# Minibinder design review: the Trichomonascaceae HscB co-chaperone

The target was the co-chaperone HscB C-terminal oligomerisation domain-containing protein from Trichomonascaceae.

Target sequence: MFRQGIRVTLKRPLGRVFLRSYSTYYDLFPKTFPNGPPPKGQFMVDKGSLKREYIQLQSESHPDKAVNQDIEDDGKSSQISVAYKALLNPLHRAENILLSRGVDALAEKDSLTDEELLMDVLMARESIADAETREDLEQIRKENDSRIAESEKILDQAFQKDDLEAARAETVKLSYWQSIRHQINEKENS

Starting binder: SKEKKKEIKEEGKKYRARILYLIAEYKYAKEQGASEEELEEIERQIQRALQEFEDFLQEQMKQ

Every structure and effect reported here was predicted by computer rather than measured.

## Design 1: p.Gln47Glu/p.Leu50Phe

The pair p.Gln47Glu/p.Leu50Phe made predicted binding much weaker. On binder helix 2, Gln47 had lacked a steady partner and Leu50 had grazed target Leu122. No reliable pose emerged to show which change was responsible. The starting binder remained the template, the best design so far, which only an improvement would replace.

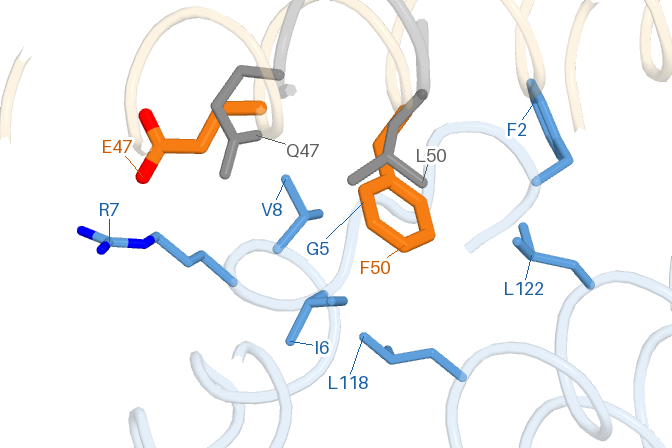
Changes p.Gln47Glu/p.Leu50Phe near target Leu118 and Leu122, with old side chains gray, new ones orange and target residues blue. Here and below, any dashes link polar atoms that lie close in one sampled model; some don't hold up in repeat predictions, and the text doesn't count them.

## Design 2: p.Leu20Tyr/p.Glu43Phe/p.Gln60Tyr

In our computational screen, p.Leu20Tyr/p.Glu43Phe/p.Gln60Tyr was predicted to weaken binding greatly. Binder Leu20 had rested on target Met119, while the other two positions had no regular contact. The added aromatic bulk may have fitted poorly, but the pose was too uncertain to tell.

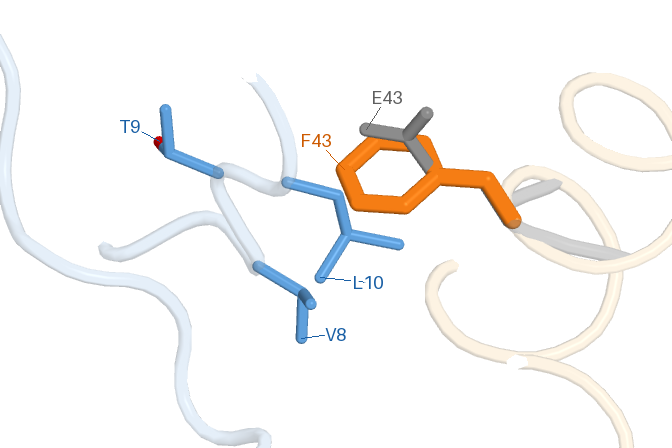
Change p.Glu43Phe, overlaid on the earlier pose, with target Val8, Thr9 and Leu10.

## Design 3: p.Gly12Ala/p.Ile23Thr/p.Glu43Ile

The set p.Gly12Ala/p.Ile23Thr/p.Glu43Ile appeared to improve modelled binding and became the template. Binder Ala12 settled against target Glu126, which glycine had only brushed, and binder Ile43 found a hydrophobic partner in target Leu112.

Binder Thr23 still packed against target Thr113, but no longer Glu115 or Leu118. Binder Lys27 also lost its packing and backbone hydrogen bond with target Thr113. The new contacts, and alanine's preference for helices, plausibly outweighed these losses.

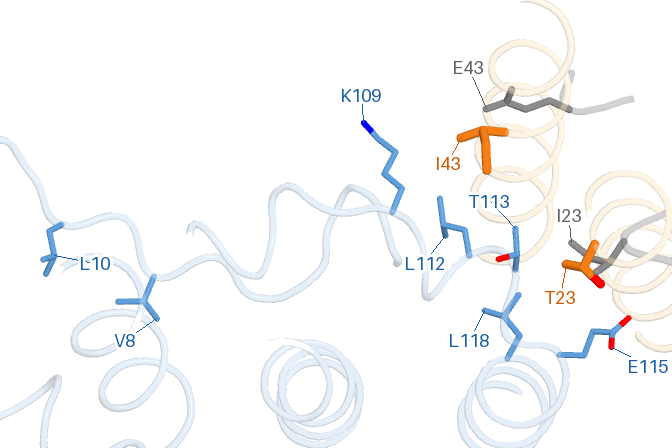
Changes p.Ile23Thr/p.Glu43Ile with target Leu112, Thr113, Glu115 and Leu118.

## Design 4: p.Leu20Met/p.Ala24Ser

The pair p.Leu20Met/p.Ala24Ser was likely an improvement and was carried forward. On binder helix 1, Leu20 had by now only skimmed target Glu115 and Met119, whereas the longer, flexible methionine packed against both. Binder position 24 stayed at the fringe of target Glu115. The contacts pointed to methionine, though neither change was tested alone.

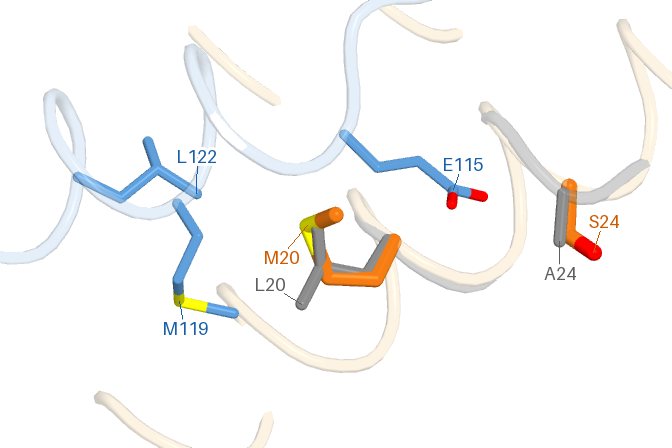
Changes p.Leu20Met/p.Ala24Ser with target Glu115, Met119 and Leu122.

## Design 5: p.Lys5Met/p.Ile19Thr/p.Leu57Lys

Together, p.Lys5Met/p.Ile19Thr/p.Leu57Lys made computed binding far weaker and left no dependable pose. Binder Lys5 had formed a salt bridge with target Glu132, Ile19 had covered target Leu122, and Leu57 had lain across target Arg125, Glu126 and Ala129. Losing the charge pair or making either packing residue polar could have been responsible.

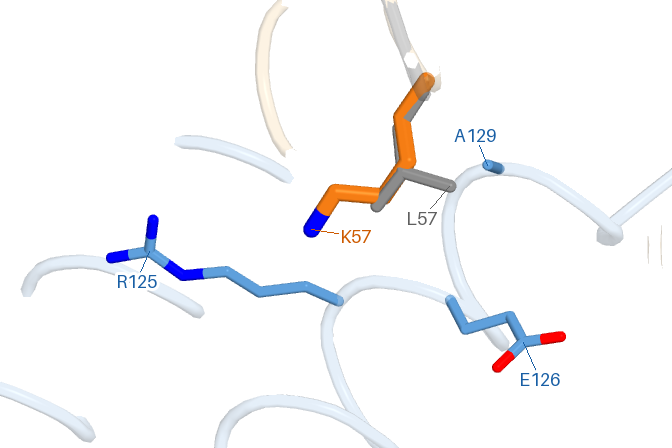
Change p.Leu57Lys, overlaid on the earlier pose, with target Arg125, Glu126 and Ala129.

## Design 6: p.Ser24Gly/p.Phe53Leu

The pair p.Ser24Gly/p.Phe53Leu was predicted to weaken binding sharply. Binder Phe53 had leaned on target Leu122, while Ser24 had scarcely reached target Glu115. Glycine may have loosened helix 1, or leucine may have underfilled the ring's space, but the binder could not be placed confidently.

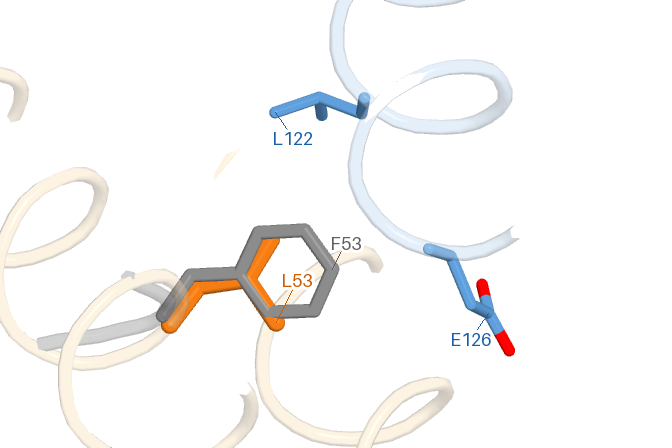
Change p.Phe53Leu, overlaid on the earlier pose, with target Leu122 and Glu126.

## Design 7: p.Thr23Phe/p.Tyr26Glu/p.Leu50Tyr

The set p.Thr23Phe/p.Tyr26Glu/p.Leu50Tyr appeared to impair modelled binding severely. Both new binder rings made fuller contact than their predecessors: Phe23 with target Thr113, Glu115 and Leu118, and Tyr50 with target Leu118, Val121, Leu122 and Tyr176.

However, the pose shifted. Binder Glu26 lacked tyrosine's contact with target Thr113, Arg16 left target Leu122 and Met123, and Ile43 left target Leu112. The rings may have gained local packing at the expense of the overall fit.

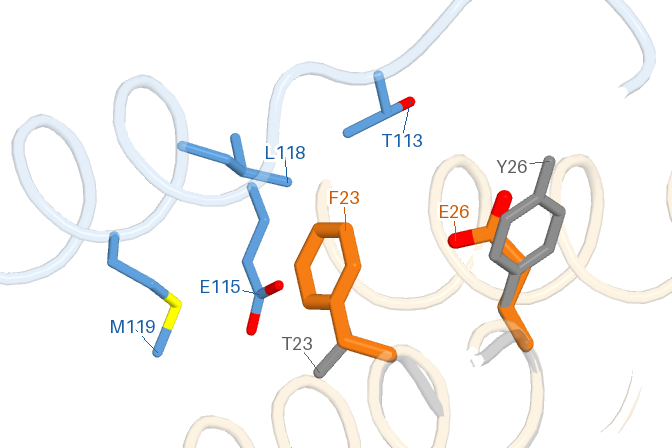
Changes p.Thr23Phe/p.Tyr26Glu with target Thr113, Glu115 and Leu118, the old binder overlaid on the new pose.

## Design 8: p.Leu57Ile

The single change p.Leu57Ile was likely a major setback. Binder Leu57 had spanned target Arg125, Glu126 and Ala129, but isoleucine kept only Ala129. New packing by binder Ile43, Ile46 and Leu50 did not compensate. Isoleucine branches closer to the backbone, so this site probably depended on shape as well as hydrophobicity.

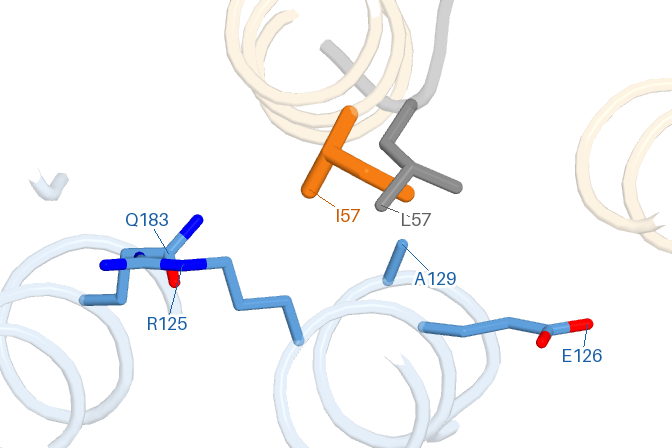
Change p.Leu57Ile with target Arg125, Glu126 and Ala129.

## Design 9: p.Phe53His

The change p.Phe53His made predicted binding stronger and entered the template. Histidine preserved the ring contact with target Leu122 and added packing and a hydrogen bond with target Glu126. A polar ring seemed to suit this boundary between hydrophobic and acidic surface. Binder Arg16, Ile46 and Leu50 also gained packing against target Glu126, Leu112 and Leu118, respectively.

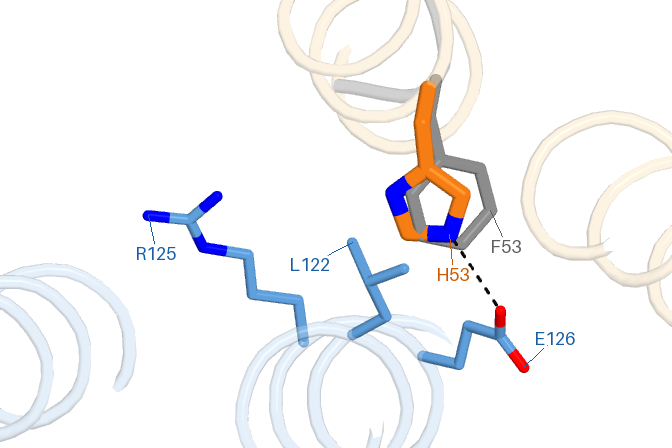
Change p.Phe53His with target Leu122, Arg125 and Glu126.

## Design 10: p.Thr23Ile/p.Lys27Glu/p.Gln58Arg

In our screen, p.Thr23Ile/p.Lys27Glu/p.Gln58Arg was predicted to leave binding about the same. Binder Ile23 sat more firmly on target Thr113 and Glu115, but reversing the charge at 27 removed the salt bridge to Glu115. Binder Ile43 lost target Leu112, and position 58 still only brushed target Gln183. Gains and losses may have cancelled.

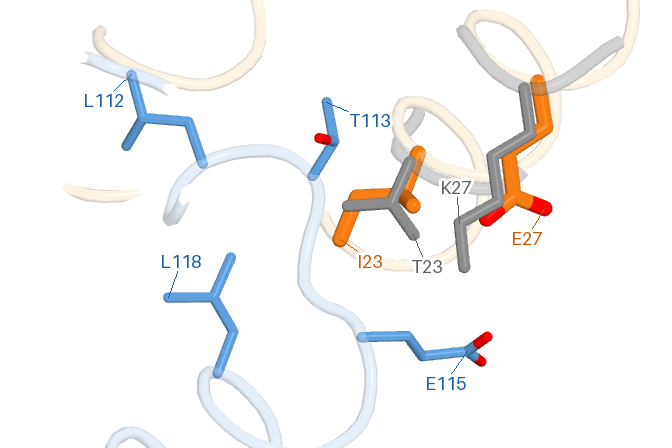
Changes p.Thr23Ile/p.Lys27Glu with target Thr113 and Glu115.

## Design 11: p.Tyr28Ser

The change p.Tyr28Ser appeared to have little effect on computed binding. Neither side chain engaged the target steadily from this helix 1 position, which probably explained why the ring was dispensable.

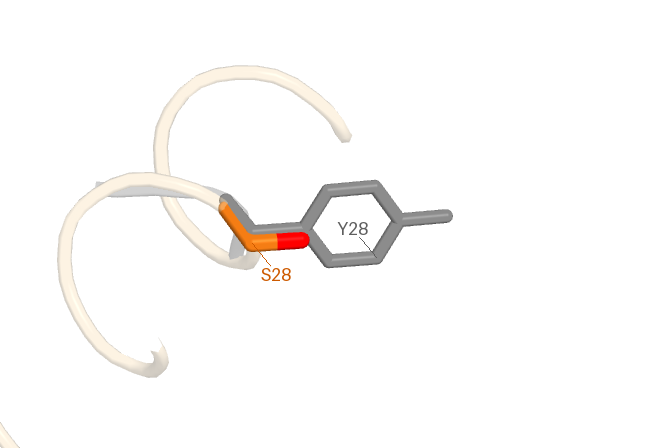
Change p.Tyr28Ser, with no target residue near enough to draw.

## Design 12: p.Lys5Arg/p.Lys13Gln

The pair p.Lys5Arg/p.Lys13Gln was likely a wash. Binder Arg5 kept the salt bridge to target Glu132 and added both a bridge and a backbone hydrogen bond to target Asp130. Binder Gln13 merely grazed target Glu126. Binder Lys27 lost its bridge to target Glu115, perhaps offsetting the gain.

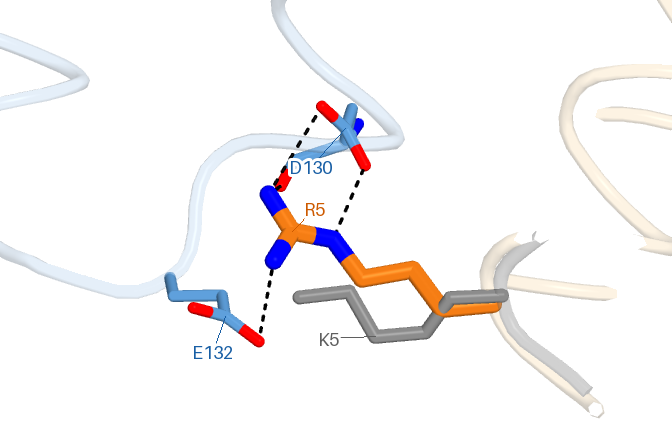
Change p.Lys5Arg with target Asp130 and Glu132.

## Design 13: p.Leu50Val

The change p.Leu50Val made predicted binding essentially no different. The shorter valine drew back from target Leu118, and binder Ile43 lost its packing against target Leu112. Neither contact seemed essential in this template.

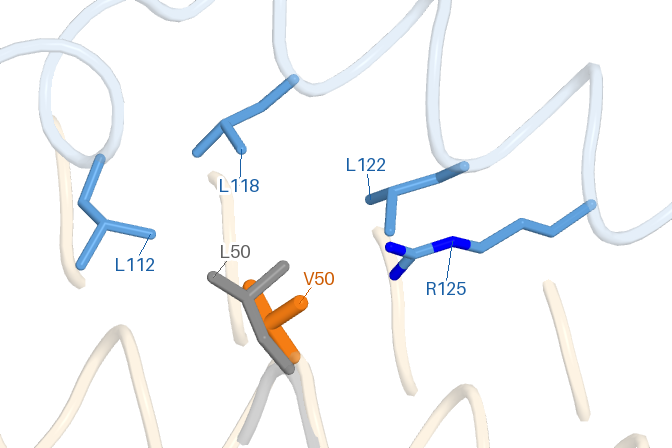
Change p.Leu50Val with target Leu118, Leu122 and Arg125.

## Design 14: p.Ile43His/p.Phe56Ile

The pair p.Ile43His/p.Phe56Ile was predicted to weaken binding. Binder His43 retained target Leu112 and added Lys109, while position 56 had no steady partner before or after. Elsewhere, binder Thr23 gained target Leu118, and Gln60 gained target Ala129 and Asp130.

Against that, binder Lys5 lost its salt bridge to target Glu132, and Ala12 and Leu50 lost packing against target Glu126 and Leu118. These scattered effects did not single out either change.

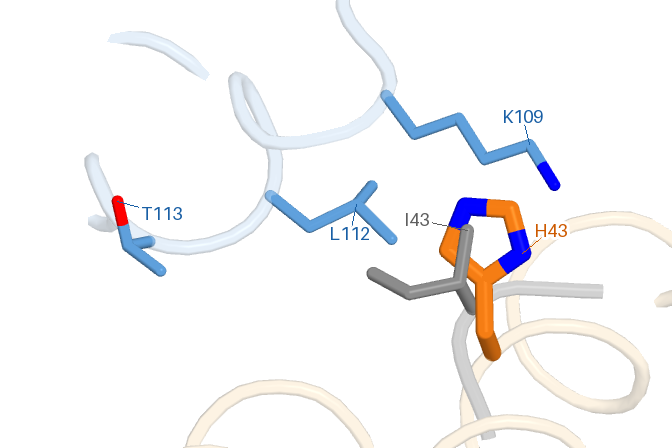
Change p.Ile43His with target Lys109, Leu112 and Thr113.

## Design 15: p.Lys13Gln/p.Arg48Gln

The pair p.Lys13Gln/p.Arg48Gln appeared to have no appreciable effect on modelled binding. Neither binder position held a lasting target contact before or after, suggesting that these positive charges contributed little.

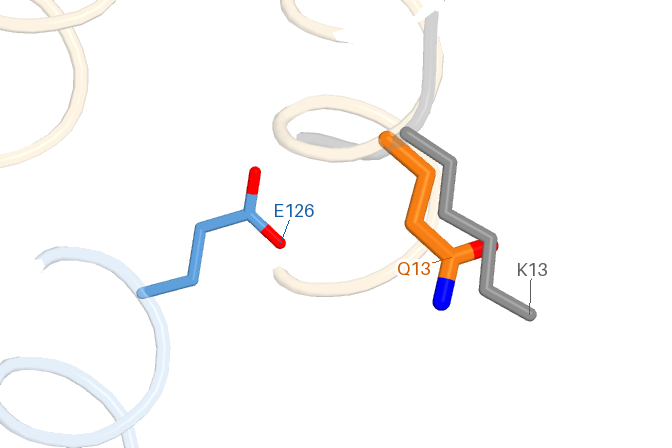
Change p.Lys13Gln with target Glu126.

## Design 16: p.Arg16Gln/p.His53Ala/p.Gln58Thr

The set p.Arg16Gln/p.His53Ala/p.Gln58Thr was likely a large setback. Binder Arg16 had stretched over target Met119, Leu122 and Met123 and paired with Glu126, which binder His53 also held. In the different pose that resulted, binder Gln16 met target Arg125 and Ala129, while Ala53 and Thr58 only skimmed target Arg125 and His182. Removing both polar partners of target Glu126, along with their packing, probably unseated the binder.

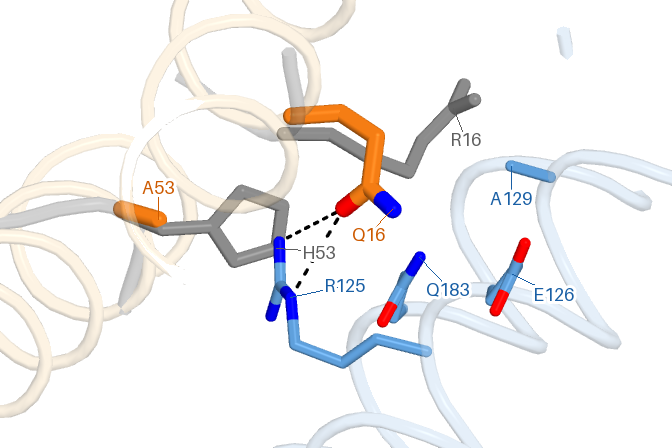
Changes p.Arg16Gln/p.His53Ala with target Arg125, Glu126 and Ala129, the old binder overlaid on the new pose.

## Design 17: p.Thr23Ala

The change p.Thr23Ala made little difference to expected binding. Binder Thr23 had lightly touched target Leu112, Thr113, Glu115 and Leu118. Alanine nestled against Thr113, while binder Leu50 lost its packing against Leu118. Threonine's hydroxyl seemed unnecessary.

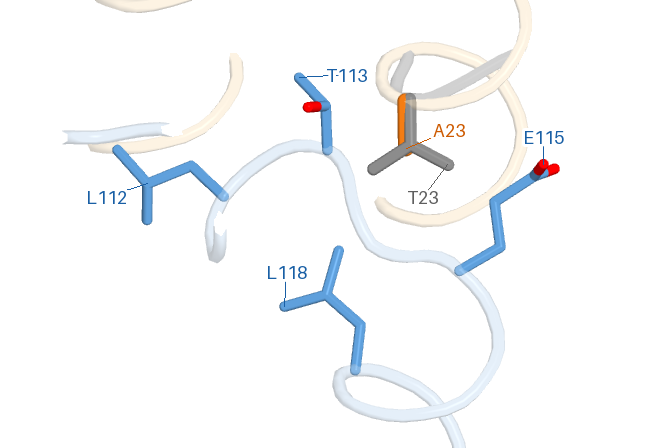
Change p.Thr23Ala with target Leu112, Thr113, Glu115 and Leu118, the old binder overlaid on the new pose.

## Design 18: p.Lys5Glu/p.Thr23Lys/p.Gln47Leu

In our screen, p.Lys5Glu/p.Thr23Lys/p.Gln47Leu was predicted to weaken binding greatly. Binder Glu5 lost lysine's hold on target Glu132, plausibly through charge repulsion. The binder took another pose, with Lys23 reaching target Leu122 and Glu126, and position 47 trading target Leu112 for Tyr176. Any of the changes could have driven the move.

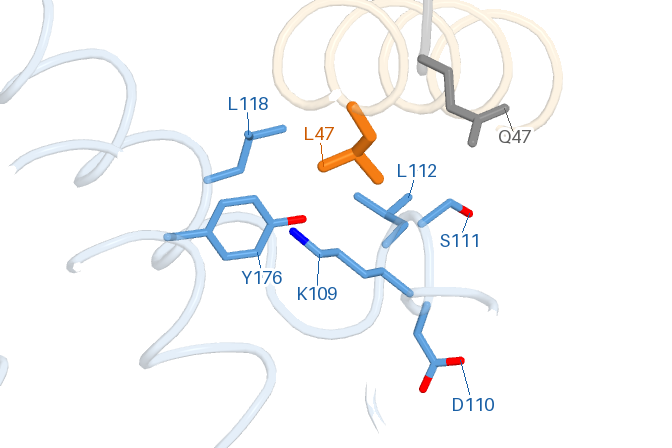
Change p.Gln47Leu with target Leu112, Leu118 and Tyr176.

## Final design: p.Gly12Ala/p.Leu20Met/p.Ile23Thr/p.Ala24Ser/p.Glu43Ile/p.Phe53His

Design 9, which included the changes from designs 3 and 4, was the best overall. It had a confidently modelled interface and was predicted to bind far better than the starting binder.

Final sequence: SKEKKKEIKEEAKKYRARIMYLTSEYKYAKEQGASEEELEEIIRQIQRALQEHEDFLQEQMKQ

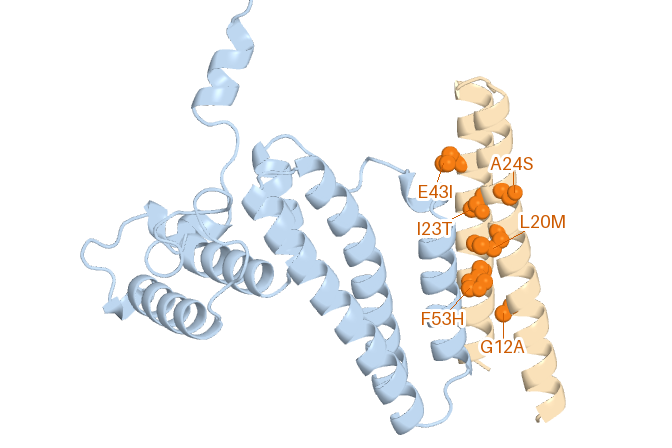
The final complex, with the target pale blue, the binder pale orange and side chains that differ from the start as orange spheres.

## What the predictions favored

The predictions favored a binder that covered the target's helical Leu118, Met119 and Leu122 surface and supplied polar partners for neighbouring Glu126. Single changes gave the clearest evidence: a hydrogen-bonding histidine ring at binder position 53, and leucine rather than isoleucine at 57.

Grouped changes and contacts supported a long, positive Arg16, a small Ala12, and hydrophobic Ile19, Met20 and Ile43 on the binder. Around these, binder Lys5, Lys9, Lys27 and Glu54 paired with target Glu132, Asp130, Glu115 and Arg125, respectively, although the Lys27 bridge seemed expendable. Binder positions 13, 28 and 48 tolerated neutral polar residues, and 23 and 50 accepted smaller ones.

The predictions disfavored combinations that put aromatic bulk at binder position 50, phenylalanine or lysine at 23, or a neutral or acidic residue at 5, as well as those that removed the ring at 53. Extra local contacts did not pay off when the pose moved.